# Shaping a minibinder against NifX

The surface this minibinder covers on NifX, a nitrogen fixation protein from Caenispirillum bisanense, includes an arginine-rich strand, a neighbouring loop and nearby helices. The binder lays its own strand alongside the target's and rests two helices next to it.

Target sequence: MKIALATQDCTRVDAHFGWAAHFMLYDVTPDGARFLRLVRFRGPLAADGDASKLAPKLRALRGCRLVLASAVGLEARAHLRRMDVEPVTALAGAPVDAALGALRDTLRRRPPPWLRRALQSERRRPPP

Starting binder: EEEEGEEEEEIDLSDADPELNEEFNEIMEEWSKFFRKKRKKAIKKAKEEGDKELARKVEKRFRKLNLKVIEALVDIFRKIARRRRRRRR

This is the structural model for those sequences.
């Protein structure tokens, strides 16, 4: 399962989705977390109302099922839903390796409803 | 390489050969564990000296260091992956 972590400096899941300086992308399985790529975002970080700032972030999430962030605005949530990307804030502030570990443990045991829904939506919604 | 890709610069290692990708992920995992331990230790030391502002400053410097290390590792492994592709005929 491919996921993205919204982070300011690759240390914690501490970025608001719209203001993230970096996305770290991983393929998470019960057996481990495999780093896929680092996406860097530069330029002025517009917090509100600028759709041009969301497009690069939404484009970076192609193939992802989850995005972990400290917060996600209503407009961003609507775009993410159309892409079948579940926004998750439950791990806000967690160190990156701790957040990856929590996802791995959840996949091994009993996925919560939000994760189970994300995994099922991948099967129910046809790819574009 | 100009700055035109900086707003969404993507450093992709998913297509690197399997051995190179495994080496990268191993180093990243070891770095994350090492960094977390050292950062906690330094912050605890700063707090024991009774200075909360020093602890905040130490954490900020450690986070900048972590970012620089991660970017360097990703850039280095990307360059290795490109060189291996160019040698392949």
């Amino acid at each position: 399962m491919k996921i993205a972590l919204a982070t300011q400096d690759c240390t914690r899941v501490d970025a608001h989705f719209g203001w993230a300086a970096h996305f770290m992308l991983y393929d998470v399985t019960p057996d481990g977390a495999r780093f896929l790529r680092l996406v860097r975002f530069r330029g002025p970080l517009a917090a509100d109302g600028d759709a041009s700032k969301l497009a690069p972030k939404l484009r970076a999430l192609r193939g992802c099922r989850l995005v972990l962030a400290s917060a996600v605005g209503l407009e961003a949530r609507a775009h993410l839903r159309r892409m079948d990307v579940e926004p998750v804030t439950a791990l806000a502030g967690a160190p990156v390796d701790a957040a990856l570990g929590a996802l791995r443990d959840t996949l091994r045991r009993r996925p919560p409803p939000w994760l189970r829904r994300a995994l099922q939506s991948e099967r129910r919604r046809p790819p574009p | 390489e100009e700055e035109e890709g900086e707003e969404e610069e993507e450093i992709d290692l998913s297509d690197a050969d399997p051995e190179l990708n495994e080496e990268f992920n191993e180093i990243m995992e070891e770095w994350s564990k090492f960094f977390r331990k050292k950062r906690k230790k330094a912050i605890k030391k700063a707090k024991e000296e009774g200075d909360k502002e020093l602890a905040r400053k130490v954490e900020k410097r450690f986070r900048k260091l972590n970012l620089k290390v991660i970017e360097a590792l990703v850039d280095i492994f990307r360059k290795i992956a490109r060189r291996r592709r160019r040698r392949r005929r």

All structures and outcomes here are computed predictions about the interface, not measurements. Each round changes the running best, initially the starting binder, and is compared with it.

## The paired strands and the helices beside them

Round 1 combines D12N, L13A and E59R. Binder Asp12 forms a salt bridge with target Arg37, Leu13 pairs its backbone with target Leu36, and Glu59 grazes target Arg12. Could these changes tighten the hold?

Result: No, the predicted hold is far looser, with no reliable pose. Losing acidic groups near target arginines may contribute, as may shrinking the leucine.

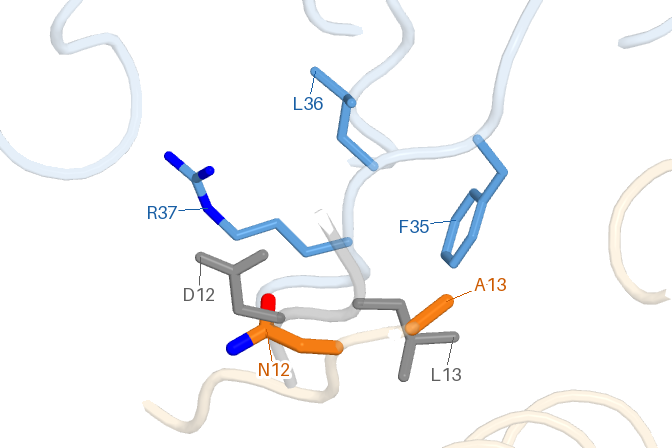
D12N and L13A near target Phe35, Leu36 and Arg37, with old side chains gray, new ones orange and target residues blue. The close-ups each come from a single predicted structure, whose polar contacts are dashed; a bond that most other predictions lack is treated as absent in the text.

Round 2 makes L67V and I70V in the second helix, where Leu67 lies against target Asp9 and His22, and Ile70 against target Cys10. Is this variant going to bind worse?

Result: No, it is predicted to bind better and becomes the running best. Both valines keep those partners. Binder Leu13 and Ser14 gain contacts along target Arg34 to Leu36, while the first helix loses some. Smaller side chains may let the binder settle differently.

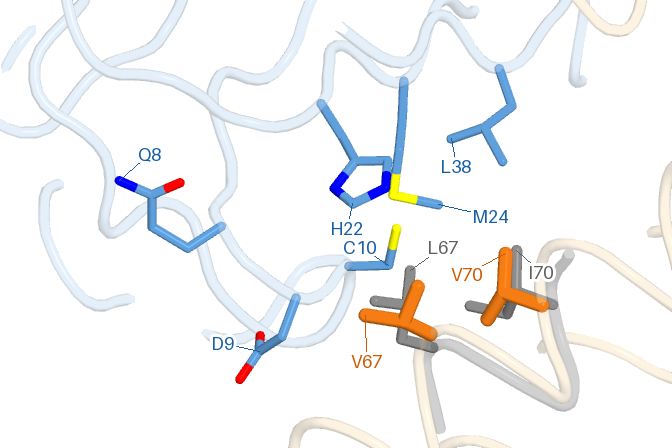
L67V and I70V near target Asp9, Cys10 and His22.

Round 3 tries E6M, E9D and I11V. Binder Glu6 brushes target Arg42, while Glu9 and Ile11 pair their backbones with target Arg40 and Leu38. Is the set expected to enhance or reduce affinity?

Result: It is expected to reduce it sharply, and the binder's placement becomes uncertain. Aspartate favors strands less than glutamate does, which may weaken the pairing, but no change is isolated.

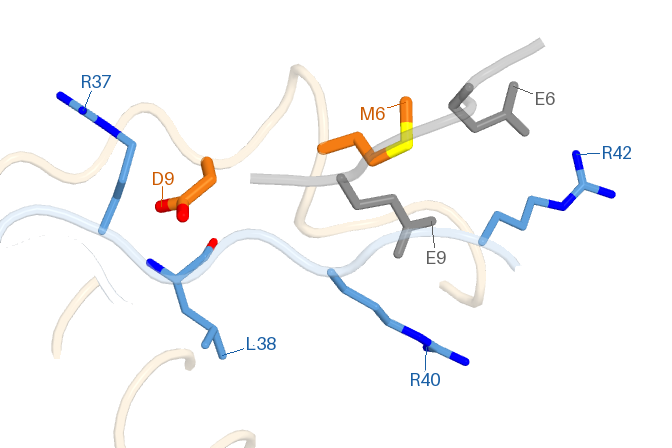
E9D and E6M, laid onto the earlier pose, with target Leu38, Arg40 and Arg42.

Round 4 brings S14A, D15G and F24K. Binder Ser14 hydrogen-bonds to target Arg34 and Leu36, Asp15 skims that arginine, and Phe24 rests on target Phe35. Is binding lost?

Result: Yes, predicted binding declines and the pose shifts. Ala14 and Gly15 make no lasting contact, and Lys24 hydrogen-bonds to the backbone of target Leu36. Giving up aromatic packing on target Phe35 is one plausible cost.

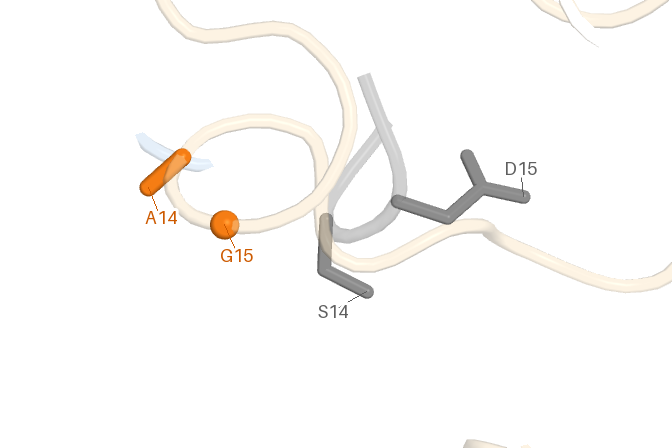
S14A and D15G, with the old binder laid onto the new pose and no target residue near enough to draw.

Round 5 introduces E9L, S32H and N66V. Binder Glu9 pairs with target Arg40, Ser32 barely reaches target Asp97, and Asn66 hydrogen-bonds to the backbone of target Asp9 and Cys10. Do these leave the target more firmly bound?

Result: No, much less firmly in the prediction, which finds no convincing arrangement. Valine cannot make asparagine's side-chain hydrogen bonds and suits helices poorly, though the cause remains open.

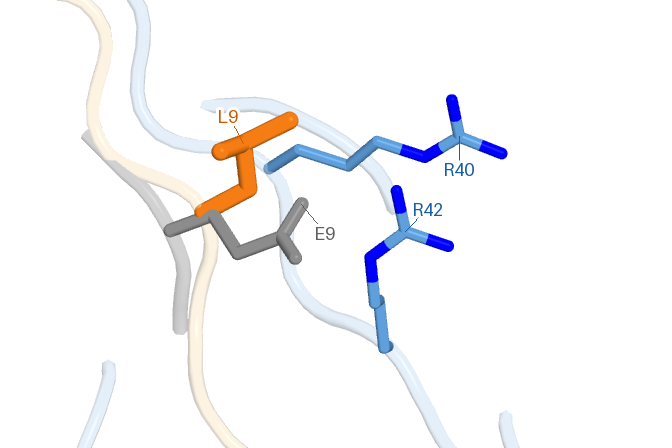
E9L beside target Arg40 and Arg42.

Round 6 tests M28Y alone, at a first-helix methionine that only grazes target Met24. Could tyrosine give a tighter hold?

Result: No, the modelled hold is far looser, without a trustworthy pose. The ring may be hard to accommodate among its present neighbours.

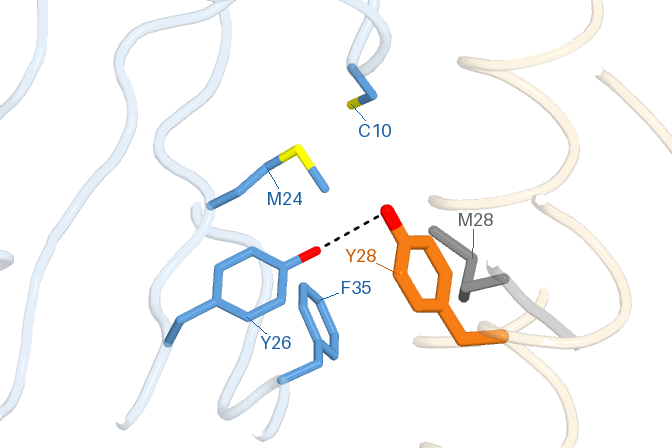
M28Y near target Cys10, Met24, Tyr26 and Phe35.

Round 7 joins E7K, S32F and V70L. Binder Glu7 pairs with target Arg42, touches Pro56 and forms a salt bridge with Arg59. Binder Ser32 skims target Asp97, and Val70 sits on target Cys10. Will this variant bind worse?

Result: Yes, far worse by prediction, and no dependable pose emerges. Lysine facing arginines could be repelled, and the larger helix residues could crowd the interface.

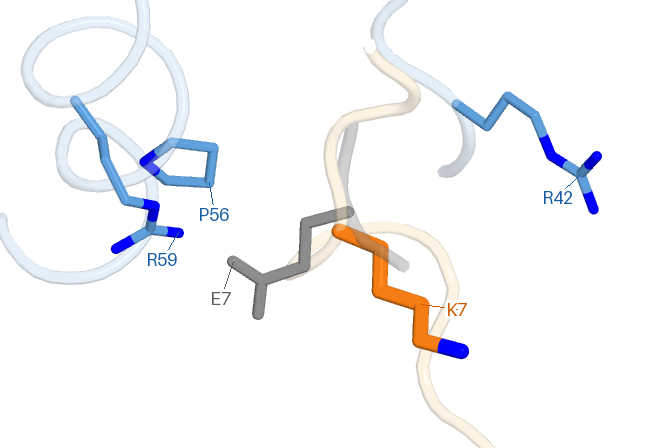
E7K near target Arg42, Pro56 and Arg59.

Round 8 makes E7G, E8V and N21Y. Binder Glu7 and Glu8 both touch target Pro56 and Arg59, with Glu8 also covering Val39 and Phe41. Binder Asn21 contacts target Arg34 and Phe35. Should affinity rise or fall?

Result: Neither is expected, so the running best stays. Gly7 keeps the backbone bond to target Arg42, Val8 retains target Phe41, and Tyr21 leans on target Phe35. New polar contacts from the helices may offset the lost salt bridges and binder Ser14 contacts.

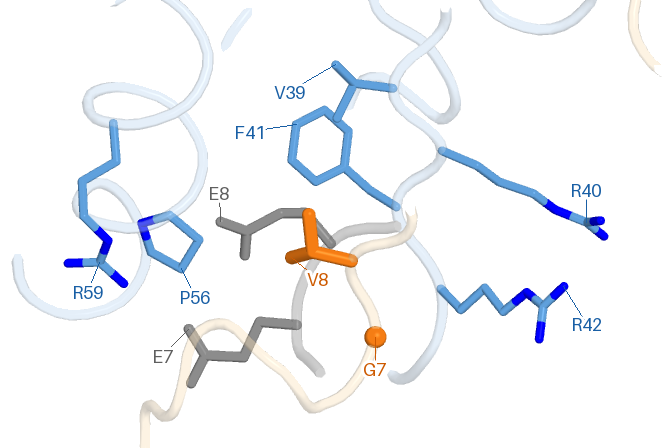
E8V and E7G near target Phe41, Arg42, Pro56 and Arg59.

## Around target Phe35 and Leu38

Round 9 makes N25M, replacing a first-helix asparagine that hydrogen-bonds to the backbone of target Ala33. Is binding lost?

Result: No, predicted binding improves, and this becomes the running best. Met25 nestles against target Tyr26, Ala33 and Phe35, and binder Val74 now reaches target Leu38. A flexible, nonpolar side chain probably suits this aromatic patch better than an amide.

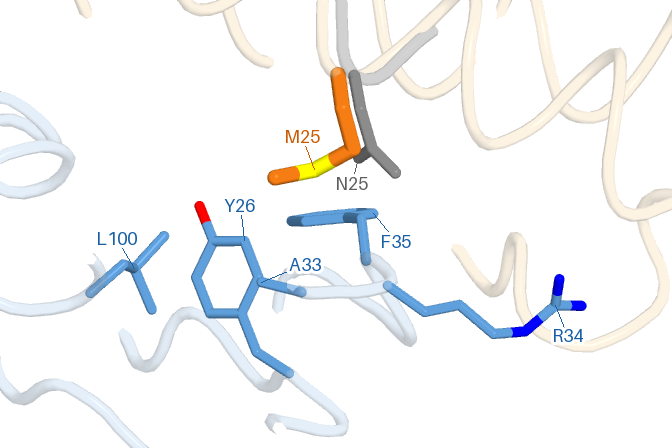
N25M among target Tyr26, Ala33 and Phe35.

Round 10 pairs E8W with V74Y. Binder Glu8 contacts target Phe41, Pro56 and Arg59, while Val74 touches target Phe35 and Leu38. Is the target held more firmly?

Result: No, the computed hold is much weaker. Tyr74 adds target Arg37, but Trp8 finds no stable partner, and backbone bonds to target Arg40 and Arg42 disappear. The added bulk may pry the strands apart.

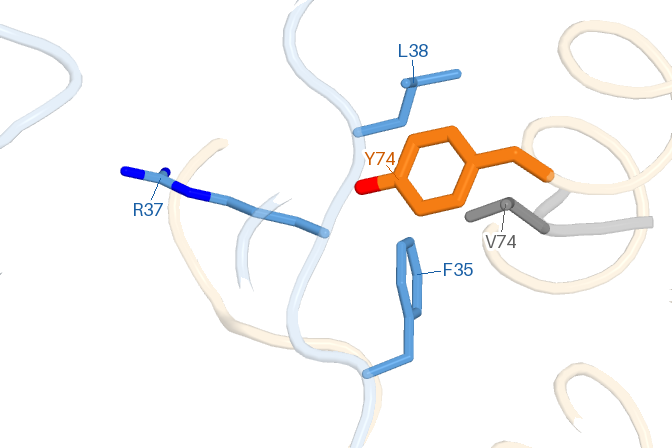
V74Y beside target Phe35, Arg37 and Leu38.

Round 11 tries D17E at a loop aspartate that just brushes target Arg34. Could the longer side chain tighten the hold?

Result: No, the predicted hold stays similar. Glu17 makes no persistent contact, suggesting that this position is peripheral.

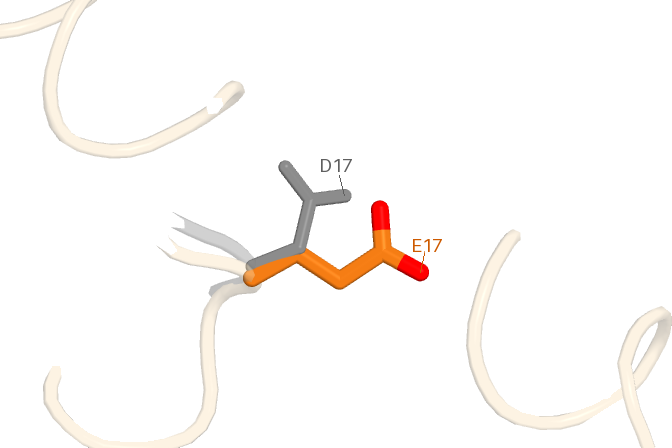
D17E, with no target residue near enough to draw.

Round 12 makes I11T, where binder Ile11 pairs its backbone with target Leu38. Will this variant bind worse?

Result: Yes, it is predicted to bind worse. The pairing survives, but binder Glu71 loses its hydrogen bond to target His22 and Val74 leaves target Leu38. Isoleucine's nonpolar bulk may help position the second helix.

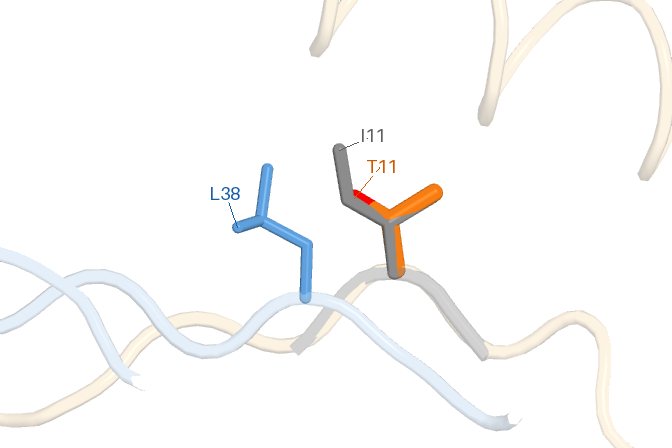
I11T beside target Leu38.

Round 13 combines E6D, L13Y and E71N. Binder Glu6 grazes target Arg42, Leu13 contacts target Phe35 and Leu36, and Glu71 contacts target His22 and Leu38. Do these enhance or reduce affinity?

Result: They are expected to reduce it greatly, leaving the pose unresolved. Tyrosine may be too large here, or asparagine too short to reach target His22.

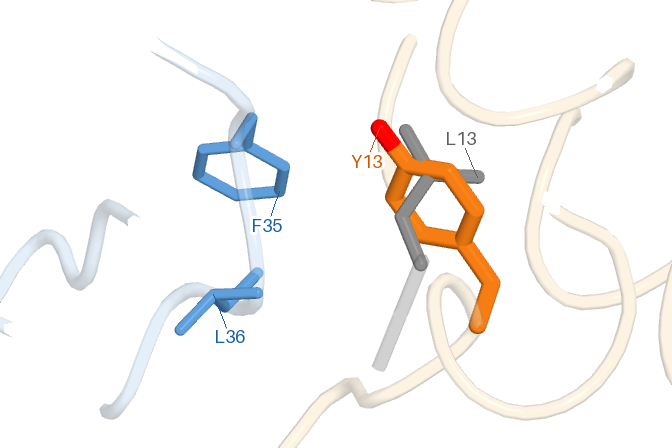
L13Y beside target Phe35 and Leu36.

Round 14 brings G5A and A16Y to the binder's loops. Gly5 barely meets target Arg59, and the backbone of Ala16 hydrogen-bonds to target Arg34. Is binding lost?

Result: Yes, modelled binding drops steeply. Ala5 skims target Arg42 and Gly43, Tyr16 makes no lasting contact, and binder Ser14 loses its pairing with target Leu36. A distorted binder loop is a possible explanation.

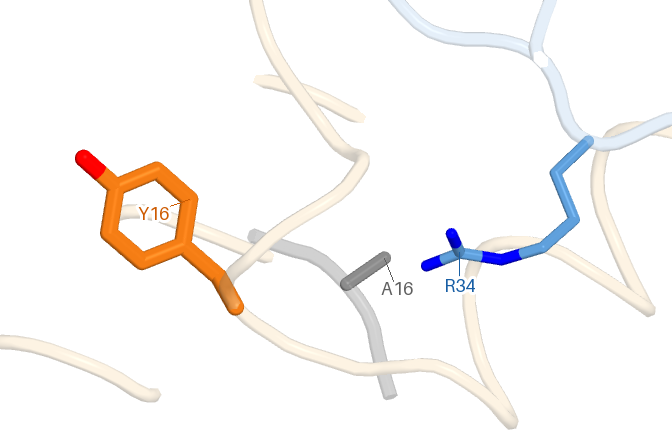
A16Y near target Arg34.

## The strand edge and the patches near target Cys10 and Asp97

Round 15 makes E9I and R36A. Binder Glu9 pairs with target Arg40, while binder Arg36 touches target Pro95 and forms a salt bridge with Asp97. Is the target bound more firmly?

Result: No, about as firmly in the prediction. Ile9 preserves the backbone bond and Ala36 loses contact, so that salt bridge appears dispensable here.

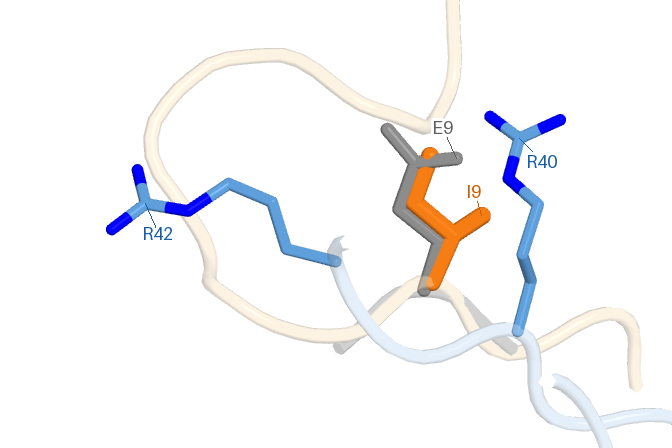
E9I beside target Arg40 and Arg42.

Round 16 combines E7G, M28Y and N66F. Binder Glu7 pairs with target Arg42, Met28 grazes target Met24, and Asn66 contacts target Asp9 and Thr11. Could these tighten the hold?

Result: Yes, the predicted hold is tighter, making this the running best. Gly7 keeps its pairing, and Phe66 covers target Cys10 and Thr11. Tyr28 hydrogen-bonds to the backbone of target Cys10 and lies against Met24 and Val96. Binder Ser32 and Arg36 gain hydrogen bonds to target Thr11. M28Y alone fared badly in round 6, so its fit seems to depend on context, perhaps Met25 or Phe66.

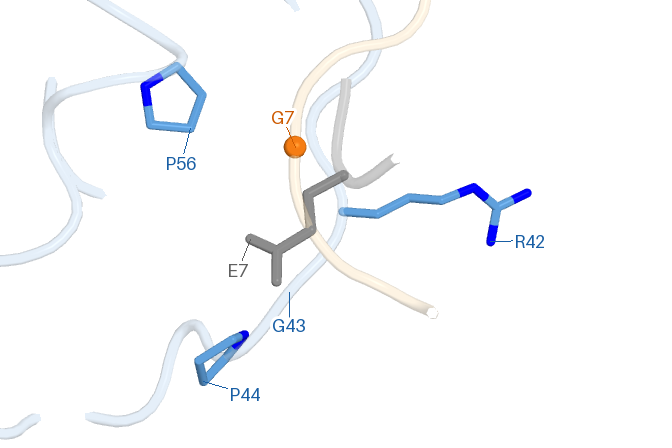
E7G near target Arg42, Gly43, Pro44 and Pro56.

Round 17 tries E9L and E10V. Binder Glu9 pairs with target Arg40 and forms a salt bridge with Arg42, while Glu10 forms one with target Arg37 and touches Val39. Will this variant bind worse?

Result: No, predicted binding is about equal. Leu9 keeps the pairing and lies along target Arg40, and Val10 meets target Arg37 and Val39. Packing may compensate for the lost charges, and E9L alone seems unlikely to explain round 5.

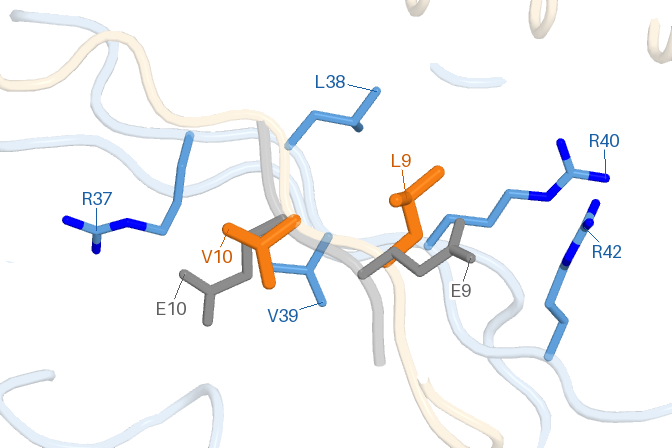
E9L and E10V along target Arg37, Val39, Arg40 and Arg42.

Round 18 makes E29S, E59K and R82E. Binder Glu29 touches target Asp97, while Glu59 and Arg82 have no regular partners. Should affinity rise or fall?

Result: Neither is expected. Ser29 hydrogen-bonds to target Asp97 as binder Arg36 loses its salt bridge there, possibly an even trade. Both reversed charges remain out of contact.

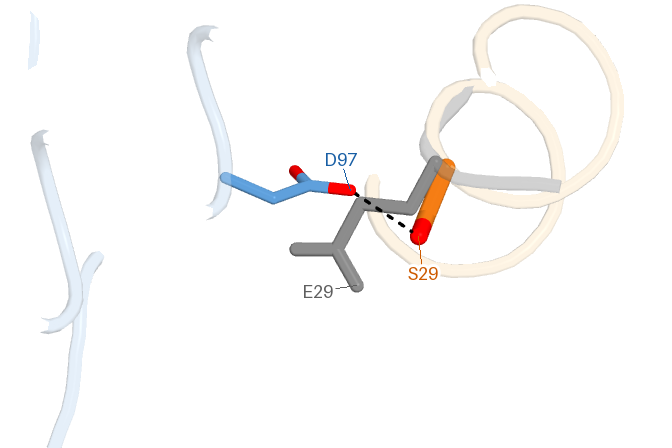
E29S beside target Asp97.

Round 19 makes L13I, where binder Leu13 rests on target Phe35 and pairs with Leu36. Is binding lost?

Result: No, predicted binding is preserved. Ile13 keeps both contacts, probably because it matches leucine in size and hydrophobicity.

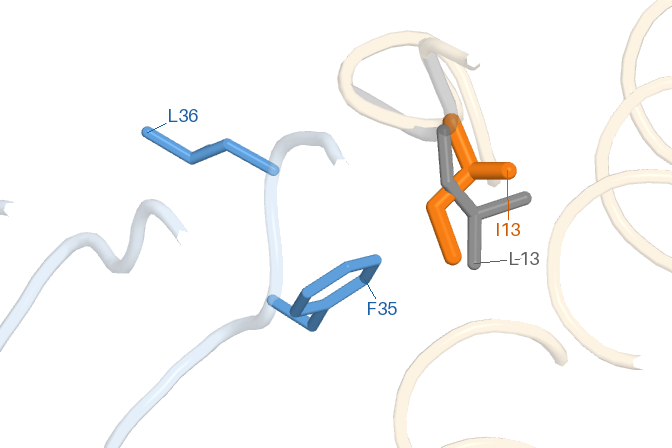
L13I beside target Phe35 and Leu36.

## The whole interface

The overall best is the round 16 design, carrying E7G, N25M, M28Y, N66F, L67V and I70V. Its interface is confidently modelled, and it is predicted to bind far better than the start.

Final binder: EEEEGEGEEEIDLSDADPELNEEFMEIYEEWSKFFRKKRKKAIKKAKEEGDKELARKVEKRFRKLFVKVVEALVDIFRKIARRRRRRRR

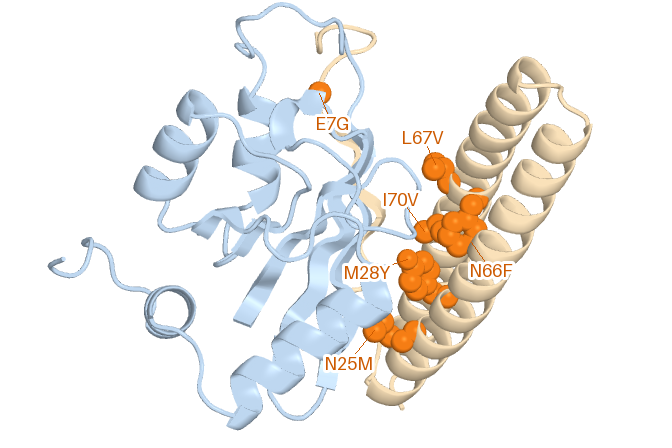
The final complex, with the target pale blue, the binder pale orange and changed side chains as orange spheres.

The predictions favor intact backbone pairing from binder positions 7 to 14 along target Arg42, Arg40, Leu38 and Leu36. Individual salt bridges there appear replaceable, but isoleucine is preferred at binder 11, and leucine or isoleucine at 13.

Around target Phe35, they favor nonpolar packing from binder Phe24, Met25 and Val74. Near target Cys10, they favor small valines at binder 67 and 70, with Tyr28 and Phe66 supported only in combination. Binder Glu71 supplies a hydrogen bond to target His22.

They argue against threonine at binder 11 and, less certainly because the changes were grouped, against lysine at 7 or 24 and bulky rings at 8, 13, 16, 32 or 74.